# Tuning a minibinder against a Methanosarcina acetivorans acetyltransferase

The target is a GNAT family acetyltransferase from Methanosarcina acetivorans, or possibly one domain of it. The site spans a helical stretch, several strands and neighbouring loops, and mixes hydrophobic, polar and acidic side chains.

Target sequence: MIDMFPMEKGEEQETYELIVRVFHKYVAPVYSENGVARFLGMLSPEGLSEMNNGKNSFVIVARDQSKIIGMISVINDSHIALFFVSPRYQGKGIGKNILDEAIKNCLNRNPELSAVTVSSSPNSKSFYEEAGFEVIGNEINEEGLRFTPMRKLLRQ

Starting 67-residue minibinder: SEKEKEYEKVQRQFVRMARELEKEGKITEKERKELNKFFAKKVEKAKKKNIPEFYLIELMYFTLLMR

Modelled complex:
Amino acid sequence: MIDMFPMEKGEEQETYELIVRVFHKYVAPVYSENGVARFLGMLSPEGLSEMNNGKNSFVIVARDQSKIIGMISVINDSHIALFFVSPRYQGKGIGKNILDEAIKNCLNRNPELSAVTVSSSPNSKSFYEEAGFEVIGNEINEEGLRFTPMRKLLRQ
Amino acid sequence: SEKEKEYEKVQRQFVRMARELEKEGKITEKERKELNKFFAKKVEKAKKKNIPEFYLIELMYFTLLMR
Repeated sequence: MIDMFPMEKGEEQETYELIVRVFHKYVAPVYSENGVARFLGMLSPEGLSEMNNGKNSFVIVARDQSKIIGMISVINDSHIALFFVSPRYQGKGIGKNILDEAIKNCLNRNPELSAVTVSSSPNSKSFYEEAGFEVIGNEINEEGLRFTPMRKLLRQ
Repeated sequence: SEKEKEYEKVQRQFVRMARELEKEGKITEKERKELNKFFAKKVEKAKKKNIPEFYLIELMYFTLLMR
């Protein structure tokens, strides 16, 4: 019953609110106050709309009937920028399904794409490893943000 | 080097995107110039710290589109 579609006009606020709720629960506790402020200061419903309407970027939402319960955004046709799933829907394979839909969309846009990348938060690293991403560099601490660069090769 | 080429490519992409925002009236010429200086410093830092170029791509999109 989970439907995954490109974000539509009018869904920006609900998608934004999902991101903020999940970020505060799982990501904010491992960031500094400055890192939290920087992330939230760069996020807006208008920015999600711009990203979704961008030439080389898109936003996919996952909806359970009337409610958005997950989202993923891709920039530069190859890089996961935002990826959040409601806590109630975690551990059920829904995150993997959303990720697979995003990768499918990347390949539809560029069939020759050889890899997708992500800057993984500490709490998401094992999810990405289980999804076939590998670490490609040391954890980076920049301006209160903590992330580990990871890549998934798309060919055998 | 090929890695230095990738950093330079991202910087050129930033300059193009900032110019388009100015054309659309979303930022002023002064803001565009300040944004270009800001990003150039981030590119230099990334080169020195060997930070992957897609971090700069993230920074570019969040700086220019998620405002």

All structures and outcomes here come from computation, and none from an assay. Each round makes one or more swaps in the binder and is compared with the reference, meaning the best design so far.

## Round 1: p.Glu29Lys

Binder Glu29, in helix 2, has no lasting contact with the target. Reversing its charge is predicted to be neutral, so the starting design remains the reference. The lysine finds no partner either, which probably explains the indifference.

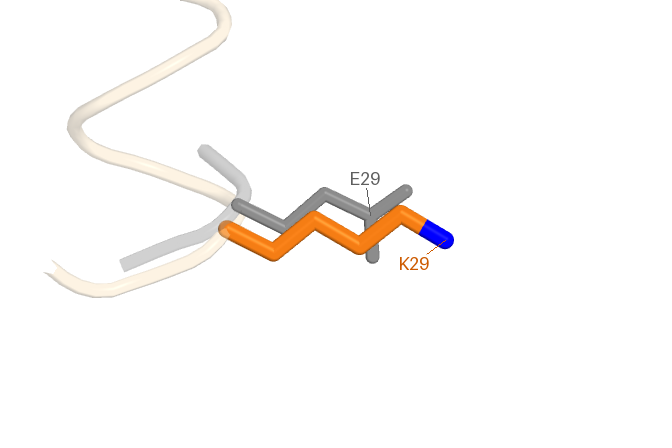
The p.Glu29Lys swap, old side chain gray and new one orange; target residues, blue in close-ups, are too distant to appear. Dashes in these pictures mark polar contacts in a single prediction; only those that persist from model to model count as bonds in the text.

## Round 2: p.Glu58Leu + p.Met66Lys

Binder Glu58, in helix 3, hydrogen-bonds to target His79 and Ser119. Binder Met66, in the terminal loop, rests against target Leu43, Gly47, Leu48 and Met51. The pair is predicted to impair binding severely and is dropped.

The variant cannot be placed reliably, so its contacts are unknown. Leucine cannot make those hydrogen bonds, and lysine brings charge to a greasy patch; either could be responsible.

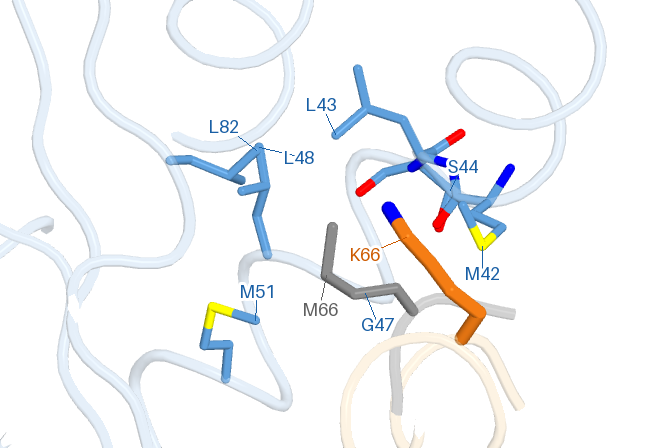
The p.Met66Lys swap, overlaid on the earlier pose, with target Met42, Leu43, Gly47, Leu48 and Met51.

## Round 3: p.Lys42Phe + p.Leu65Ile + p.Arg67Ala

Binder Lys42, in helix 2, forms a salt bridge with target Glu143. Near the binder's end, Leu65 grazes target Gly47 and Glu50, and Arg67 grazes target Ser44. The combination is predicted to be strongly deleterious, and the reference stands.

No dependable binding arrangement emerges. Removing positive charges near acidic target residues is a plausible cause, but the swaps cannot be judged separately.

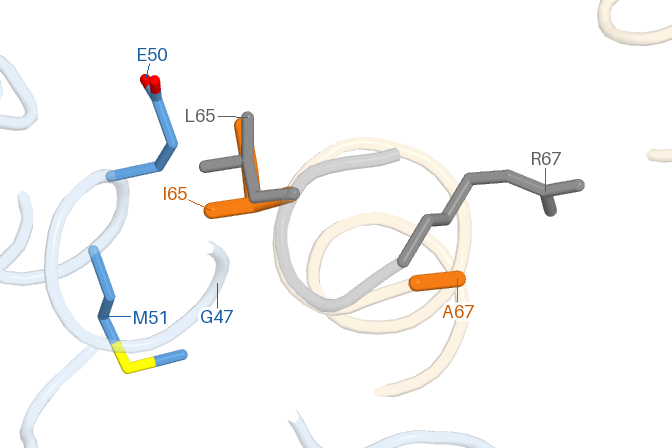
The p.Leu65Ile + p.Arg67Ala swaps with target Gly47, Glu50 and Met51.

## Round 4: p.Ile51Tyr

Binder Ile51, in the loop before helix 3, leans on target Ile140 and Glu142. Tyrosine is predicted to improve binding, and this variant becomes the reference.

The ring keeps both contacts and adds a hydrogen bond to target Glu142, against which binder Lys45 also settles. Tyrosine likely suits this mixed surface by offering both a nonpolar face and a polar tip.

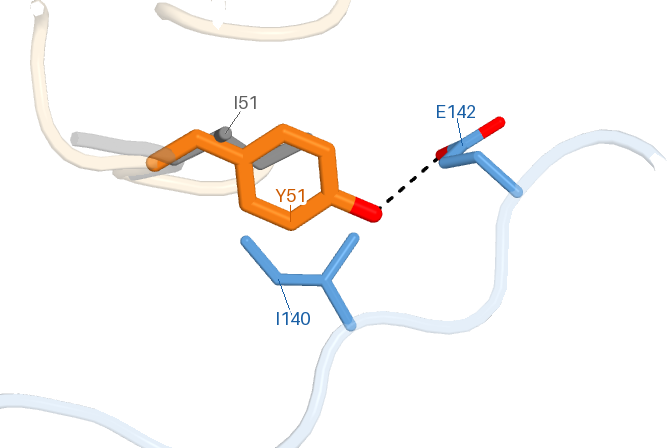
The p.Ile51Tyr swap with target Ile140 and Glu142.

## Round 5: p.Pro52Trp

Binder Pro52, in the same loop, sits against target Pro149. Tryptophan is predicted to be damaging and is not kept.

It reaches target Ile140 and Phe147 as well as Pro149, and binder Tyr55 picks up target Ile140, so the contacts do not explain the loss. Proline's rigidity may help shape the entry to helix 3.

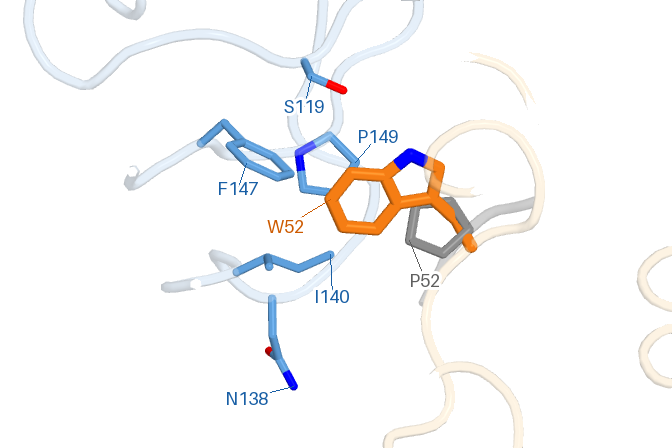
The p.Pro52Trp swap with target Ser119, Asn138, Ile140, Phe147 and Pro149.

## Round 6: p.Tyr51Asn + p.Phe62Val

Binder Tyr51 engages target Ile140 and Glu142, while binder Phe62, in helix 3, nestles against target Met42, Ala81 and Leu82. Shrinking both is predicted to impair binding greatly, so both rings stay.

Asparagine only brushes target Glu142, and valine retains just target Met42. Both replacements seem too short to cover the original surfaces, though their shares of the loss are unknown.

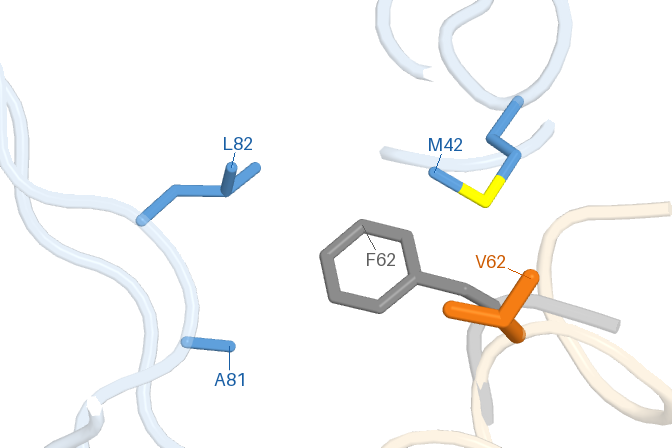
The p.Phe62Val swap with target Met42, Ala81 and Leu82.

## Round 7: p.Glu4Ile + p.Phe62Ile + p.Met66Lys

Binder Glu4, in helix 1, has no regular target partner. Binder Phe62 and Met66 cover the hydrophobic area running from target Leu82 to Met51. The set is predicted to be deleterious and is discarded.

Binder Ile4 stays unengaged, and Ile62 touches only target Met42. The lysine leaves methionine's patch to lie against target Met42 and hydrogen-bond to the backbone of target Gly41. That bond probably cannot repay the lost hydrophobic contact.

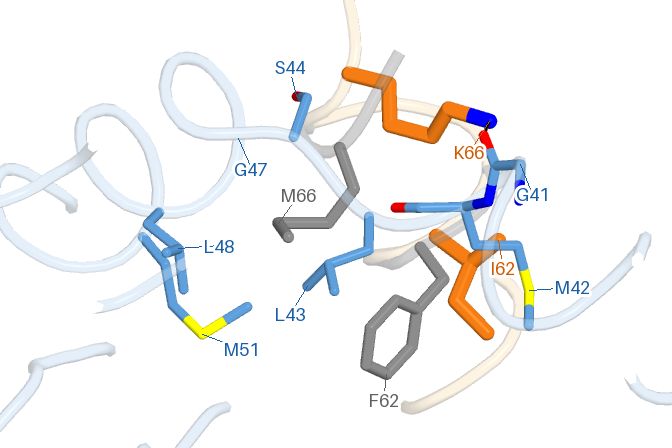
The p.Phe62Ile + p.Met66Lys swaps with target Gly41, Met42, Leu43, Leu48 and Met51.

## Round 8: p.Pro52Gly + p.Phe54Glu + p.Ile57Gln

Binder Pro52 touches target Pro149. In binder helix 3, Phe54 meets target His79, Thr117, Ile136 and Pro149, and Ile57 meets target Ile75 and Asn76. Together the swaps are predicted to be highly damaging, and none is retained.

Glycine makes no stable contact, glutamate keeps only target His79 and Thr117, and glutamine hydrogen-bonds to target Asn76 but loses Ile75. Less nonpolar contact and a floppier loop could both contribute.

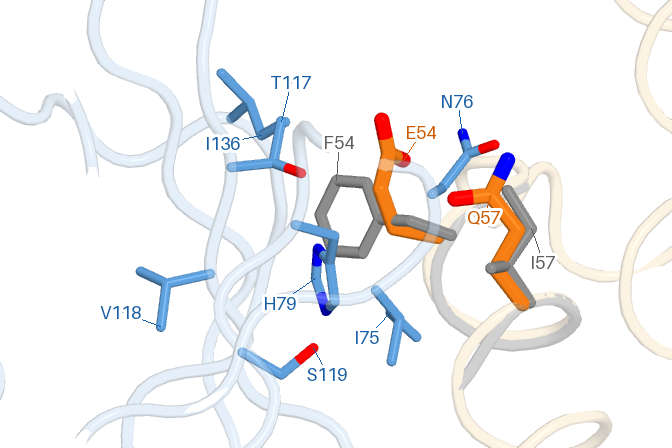
The p.Phe54Glu + p.Ile57Gln swaps with target Ile75, Asn76, His79, Thr117 and Ile136.

## Round 9: p.Phe54Glu + p.Glu58Asp + p.Met66Phe

Binder Phe54 and Glu58 both contact target His79 and its neighbours, while binder Met66 covers the patch around target Leu48. This trio is predicted to be beneficial, and all three swaps join the reference.

Binder Phe66 keeps methionine's contacts and adds target Met42 and Ser44. Aspartate preserves the hydrogen bonds to target His79 and Ser119, while binder Glu54 again touches only target His79 and Thr117. Elsewhere, binder Gln13 gains a hydrogen bond to target Asn76. Broader coverage by the new ring is an attractive explanation, but it is not isolated here. Notice that p.Phe54Glu also belongs to the losing set of round 8: a group's result says little about each member.

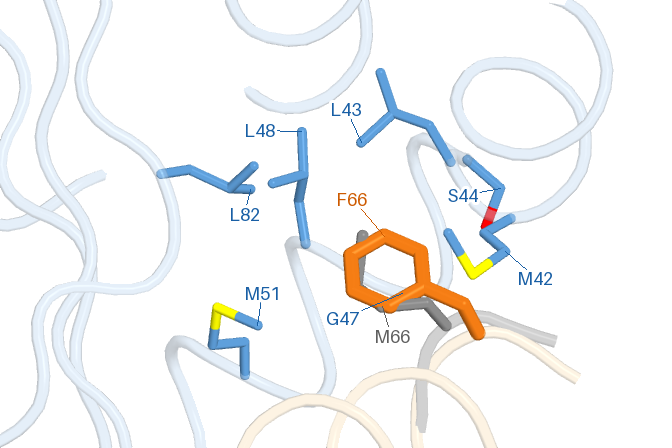
The p.Met66Phe swap with target Met42, Leu43, Ser44, Gly47, Leu48 and Met51.

## Round 10: p.Tyr51Met + p.Pro52Asp + p.Tyr55Ile

Binder Tyr51, Pro52 and, in helix 3, Tyr55 together cover target Ile140, Glu142, Phe147 and Pro149. Replacing them is predicted to impair binding sharply, leaving the reference unchanged.

The modelled placement is too uncertain to read contacts from. Possible causes include losing the aromatic rings, loosening the loop and adding an acid near target Glu142.

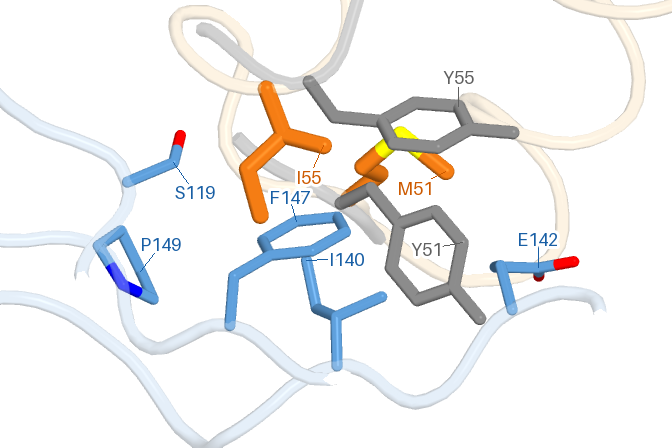
The p.Tyr51Met + p.Tyr55Ile swaps, overlaid on the earlier pose, with target Ile140, Glu142, Phe147 and Pro149.

## Round 11: p.Phe66Val

Binder Phe66 spreads over the target patch from Met42 to Met51. Valine is predicted to be deleterious, so phenylalanine stays.

Valine reaches only target Met42, although binder Phe62 picks up target Met51. This single swap supports the inference that the patch needs a large hydrophobic side chain.

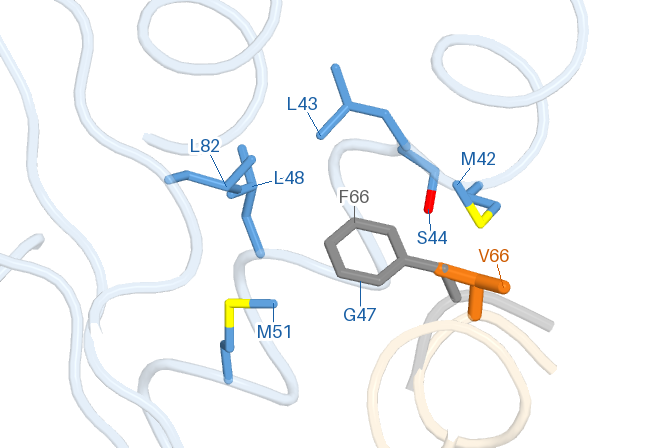
The p.Phe66Val swap with target Met42, Leu43, Ser44, Gly47, Leu48 and Met51.

## Round 12: p.Leu59Ile + p.Leu65Phe

In binder helix 3, Leu59 lacks a consistent target contact, and Leu65 now lies against target Glu50 and Met51. The pair is predicted to be advantageous and is carried forward.

Phenylalanine keeps the same partners, and isoleucine skims target Glu142. That glutamate loses binder Tyr51 but gains a hydrogen bond from binder Tyr55 and a salt bridge from binder Lys42. Binder Tyr55 also gains contact with target Ile140 as binder Pro52 loses it. The benefit could come from the larger ring, this rearrangement or both.

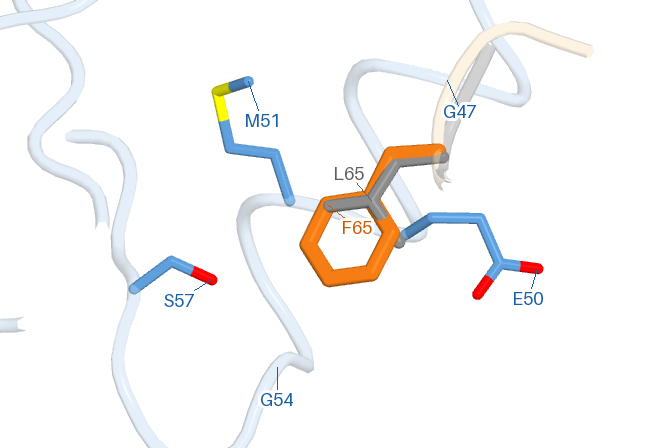
The p.Leu65Phe swap with target Gly47, Glu50, Met51, Gly54 and Ser57.

## Round 13: p.Phe62Ile

Binder Phe62 still bridges target Met42, Ala81 and Leu82. Isoleucine alone is predicted to impair binding and is rejected.

It holds only target Met42, and binder Phe66 slips off target Ser44. As in rounds 6 and 7, a short branched side chain apparently lacks the reach, even though it is hydrophobic.

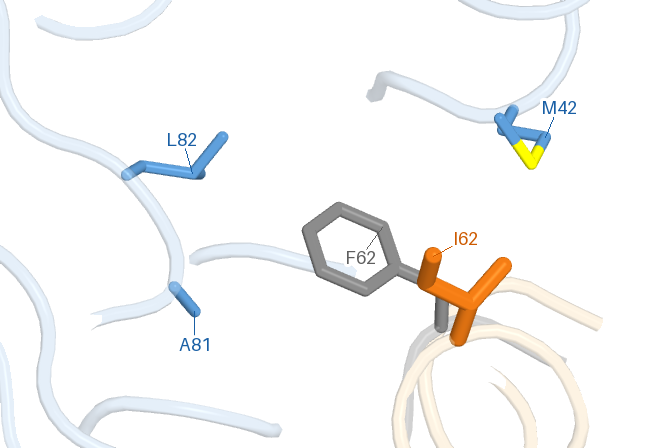
The p.Phe62Ile swap with target Met42, Ala81 and Leu82.

## Round 14: p.Asn36Tyr + p.Glu53Val

Neither binder Asn36, in helix 2, nor Glu53, in helix 3, engages the target consistently. The swaps are predicted to be tolerated, with no clear gain, so the reference holds. The new side chains also stay out of the interface, presumably why little changes.

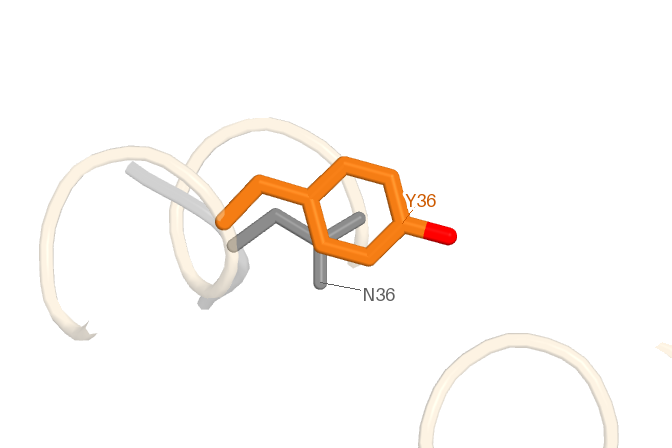
The p.Asn36Tyr swap, with no target residue near enough to show.

## Round 15: p.Ile57Met

Binder Ile57 rests on target Ile75 and Asn76. Methionine is predicted to be damaging, and isoleucine is retained.

Methionine keeps target Asn76 but misses Ile75, as glutamine does in round 8. Binder Gln13 loses its hydrogen bond to target Asn76, and contacts around target Glu142 reshuffle. Isoleucine's compact, branched shape may fit here better than a flexible chain.

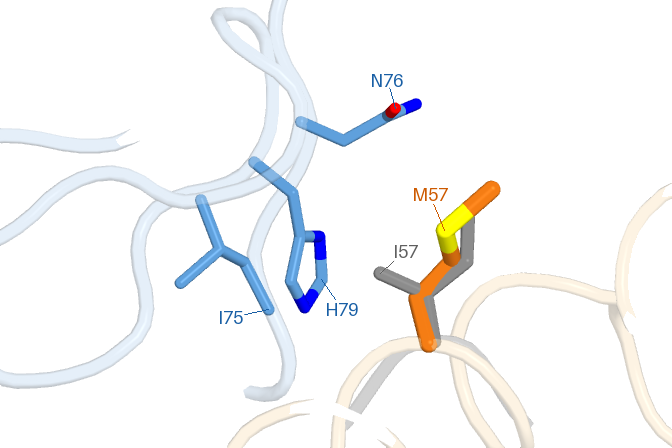
The p.Ile57Met swap with target Ile75, Asn76 and His79.

## Round 16: p.Lys42Tyr

Binder Lys42 forms salt bridges with target Glu142 and Glu143. Tyrosine is predicted to be deleterious, so the lysine remains.

The ring makes only glancing contact with target Arg38 and Glu142, and the hydrogen bond to that glutamate passes from binder Tyr55 to Tyr51. The likely cost is the lost charge pairing.

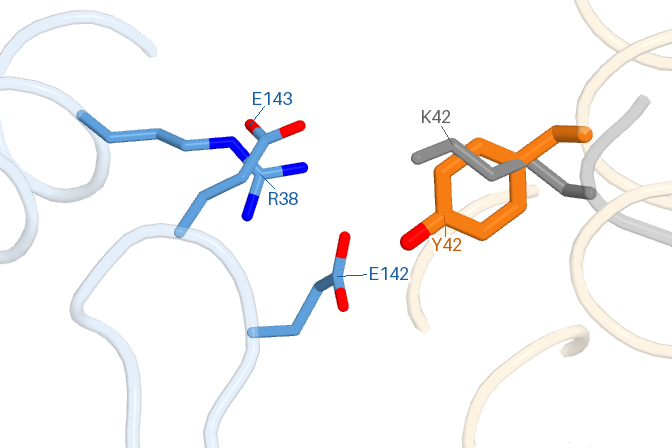
The p.Lys42Tyr swap with target Arg38, Glu142 and Glu143.

## Round 17: p.Tyr61Thr + p.Phe62Asp

Binder Tyr61, in helix 3, lies over target Ile75 and Asn76, hydrogen-bonding to the latter's backbone. Binder Phe62 contacts target Met42, Ala81 and Leu82. The double swap is predicted to be severely damaging and is set aside.

Threonine keeps only target Ile75, and aspartate only target Met42. A new salt bridge from binder Arg67 to target Glu50 does not rescue the design. Removing adjacent rings and placing charge on a hydrophobic surface probably both hurt.

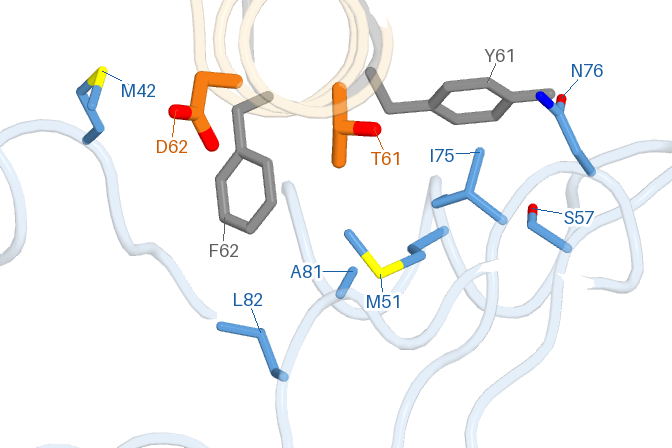
The p.Tyr61Thr + p.Phe62Asp swaps with target Met42, Ile75, Asn76, Ala81 and Leu82.

## Round 18: p.Gln11Arg

Binder Gln11, in helix 1, has no persistent target partner. Arginine is predicted to be neutral and is not adopted.

It makes no lasting contact either. Target Glu142 regains binder Tyr51 and loses binder Lys42, suggesting that this region has several comparable arrangements.

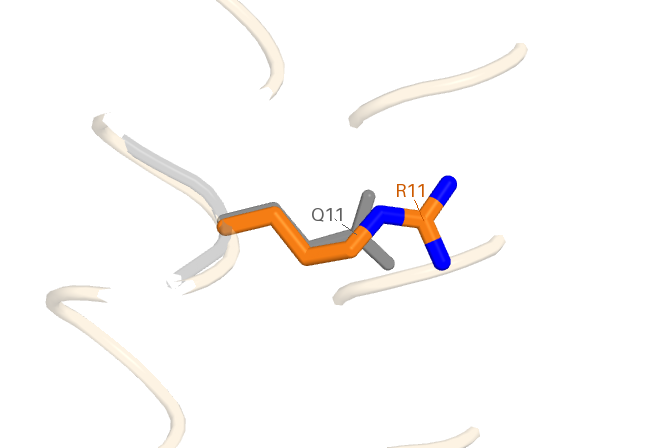
The p.Gln11Arg swap, with no target residue within drawing range.

## The resulting design and what the target wants

The best design comes from round 12 and carries p.Ile51Tyr + p.Phe54Glu + p.Glu58Asp + p.Leu59Ile + p.Leu65Phe + p.Met66Phe. It is predicted to bind far better than the start, with a confidently modelled interface.

Final sequence: SEKEKEYEKVQRQFVRMARELEKEGKITEKERKELNKFFAKKVEKAKKKNYPEEYLIDIMYFTLFFR

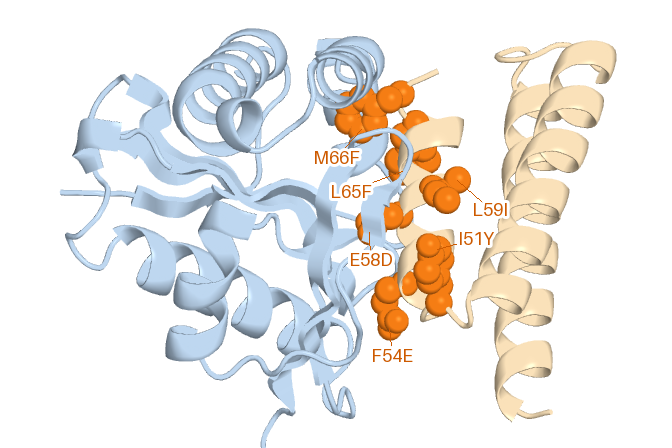
The whole final complex, target pale blue and binder pale orange, with side chains that differ from the start as orange spheres.

The predictions favor a hydrophobic face along binder helix 3 and its tail. That means phenylalanine at binder position 62 for target Met42, Ala81 and Leu82, a large hydrophobe such as phenylalanine at 66 for the helical patch, and isoleucine at 57 for target Ile75. Binder Tyr61 and Phe65 extend this face, though their support comes from combined swaps.

Around it, the favored designs have an acid at binder position 58 for target His79 and Ser119, and lysine at binder position 42 for target Glu142 and Glu143. Binder Tyr51, Pro52 and Tyr55 cover the surface around target Ile140 and Pro149. The swaps tried at binder positions 11, 29, 36 and 53 make little difference.

The predictions disfavor small or charged side chains at binder positions 62 and 66, flexible replacements at 57, and giving up binder Pro52 or the charge of Lys42.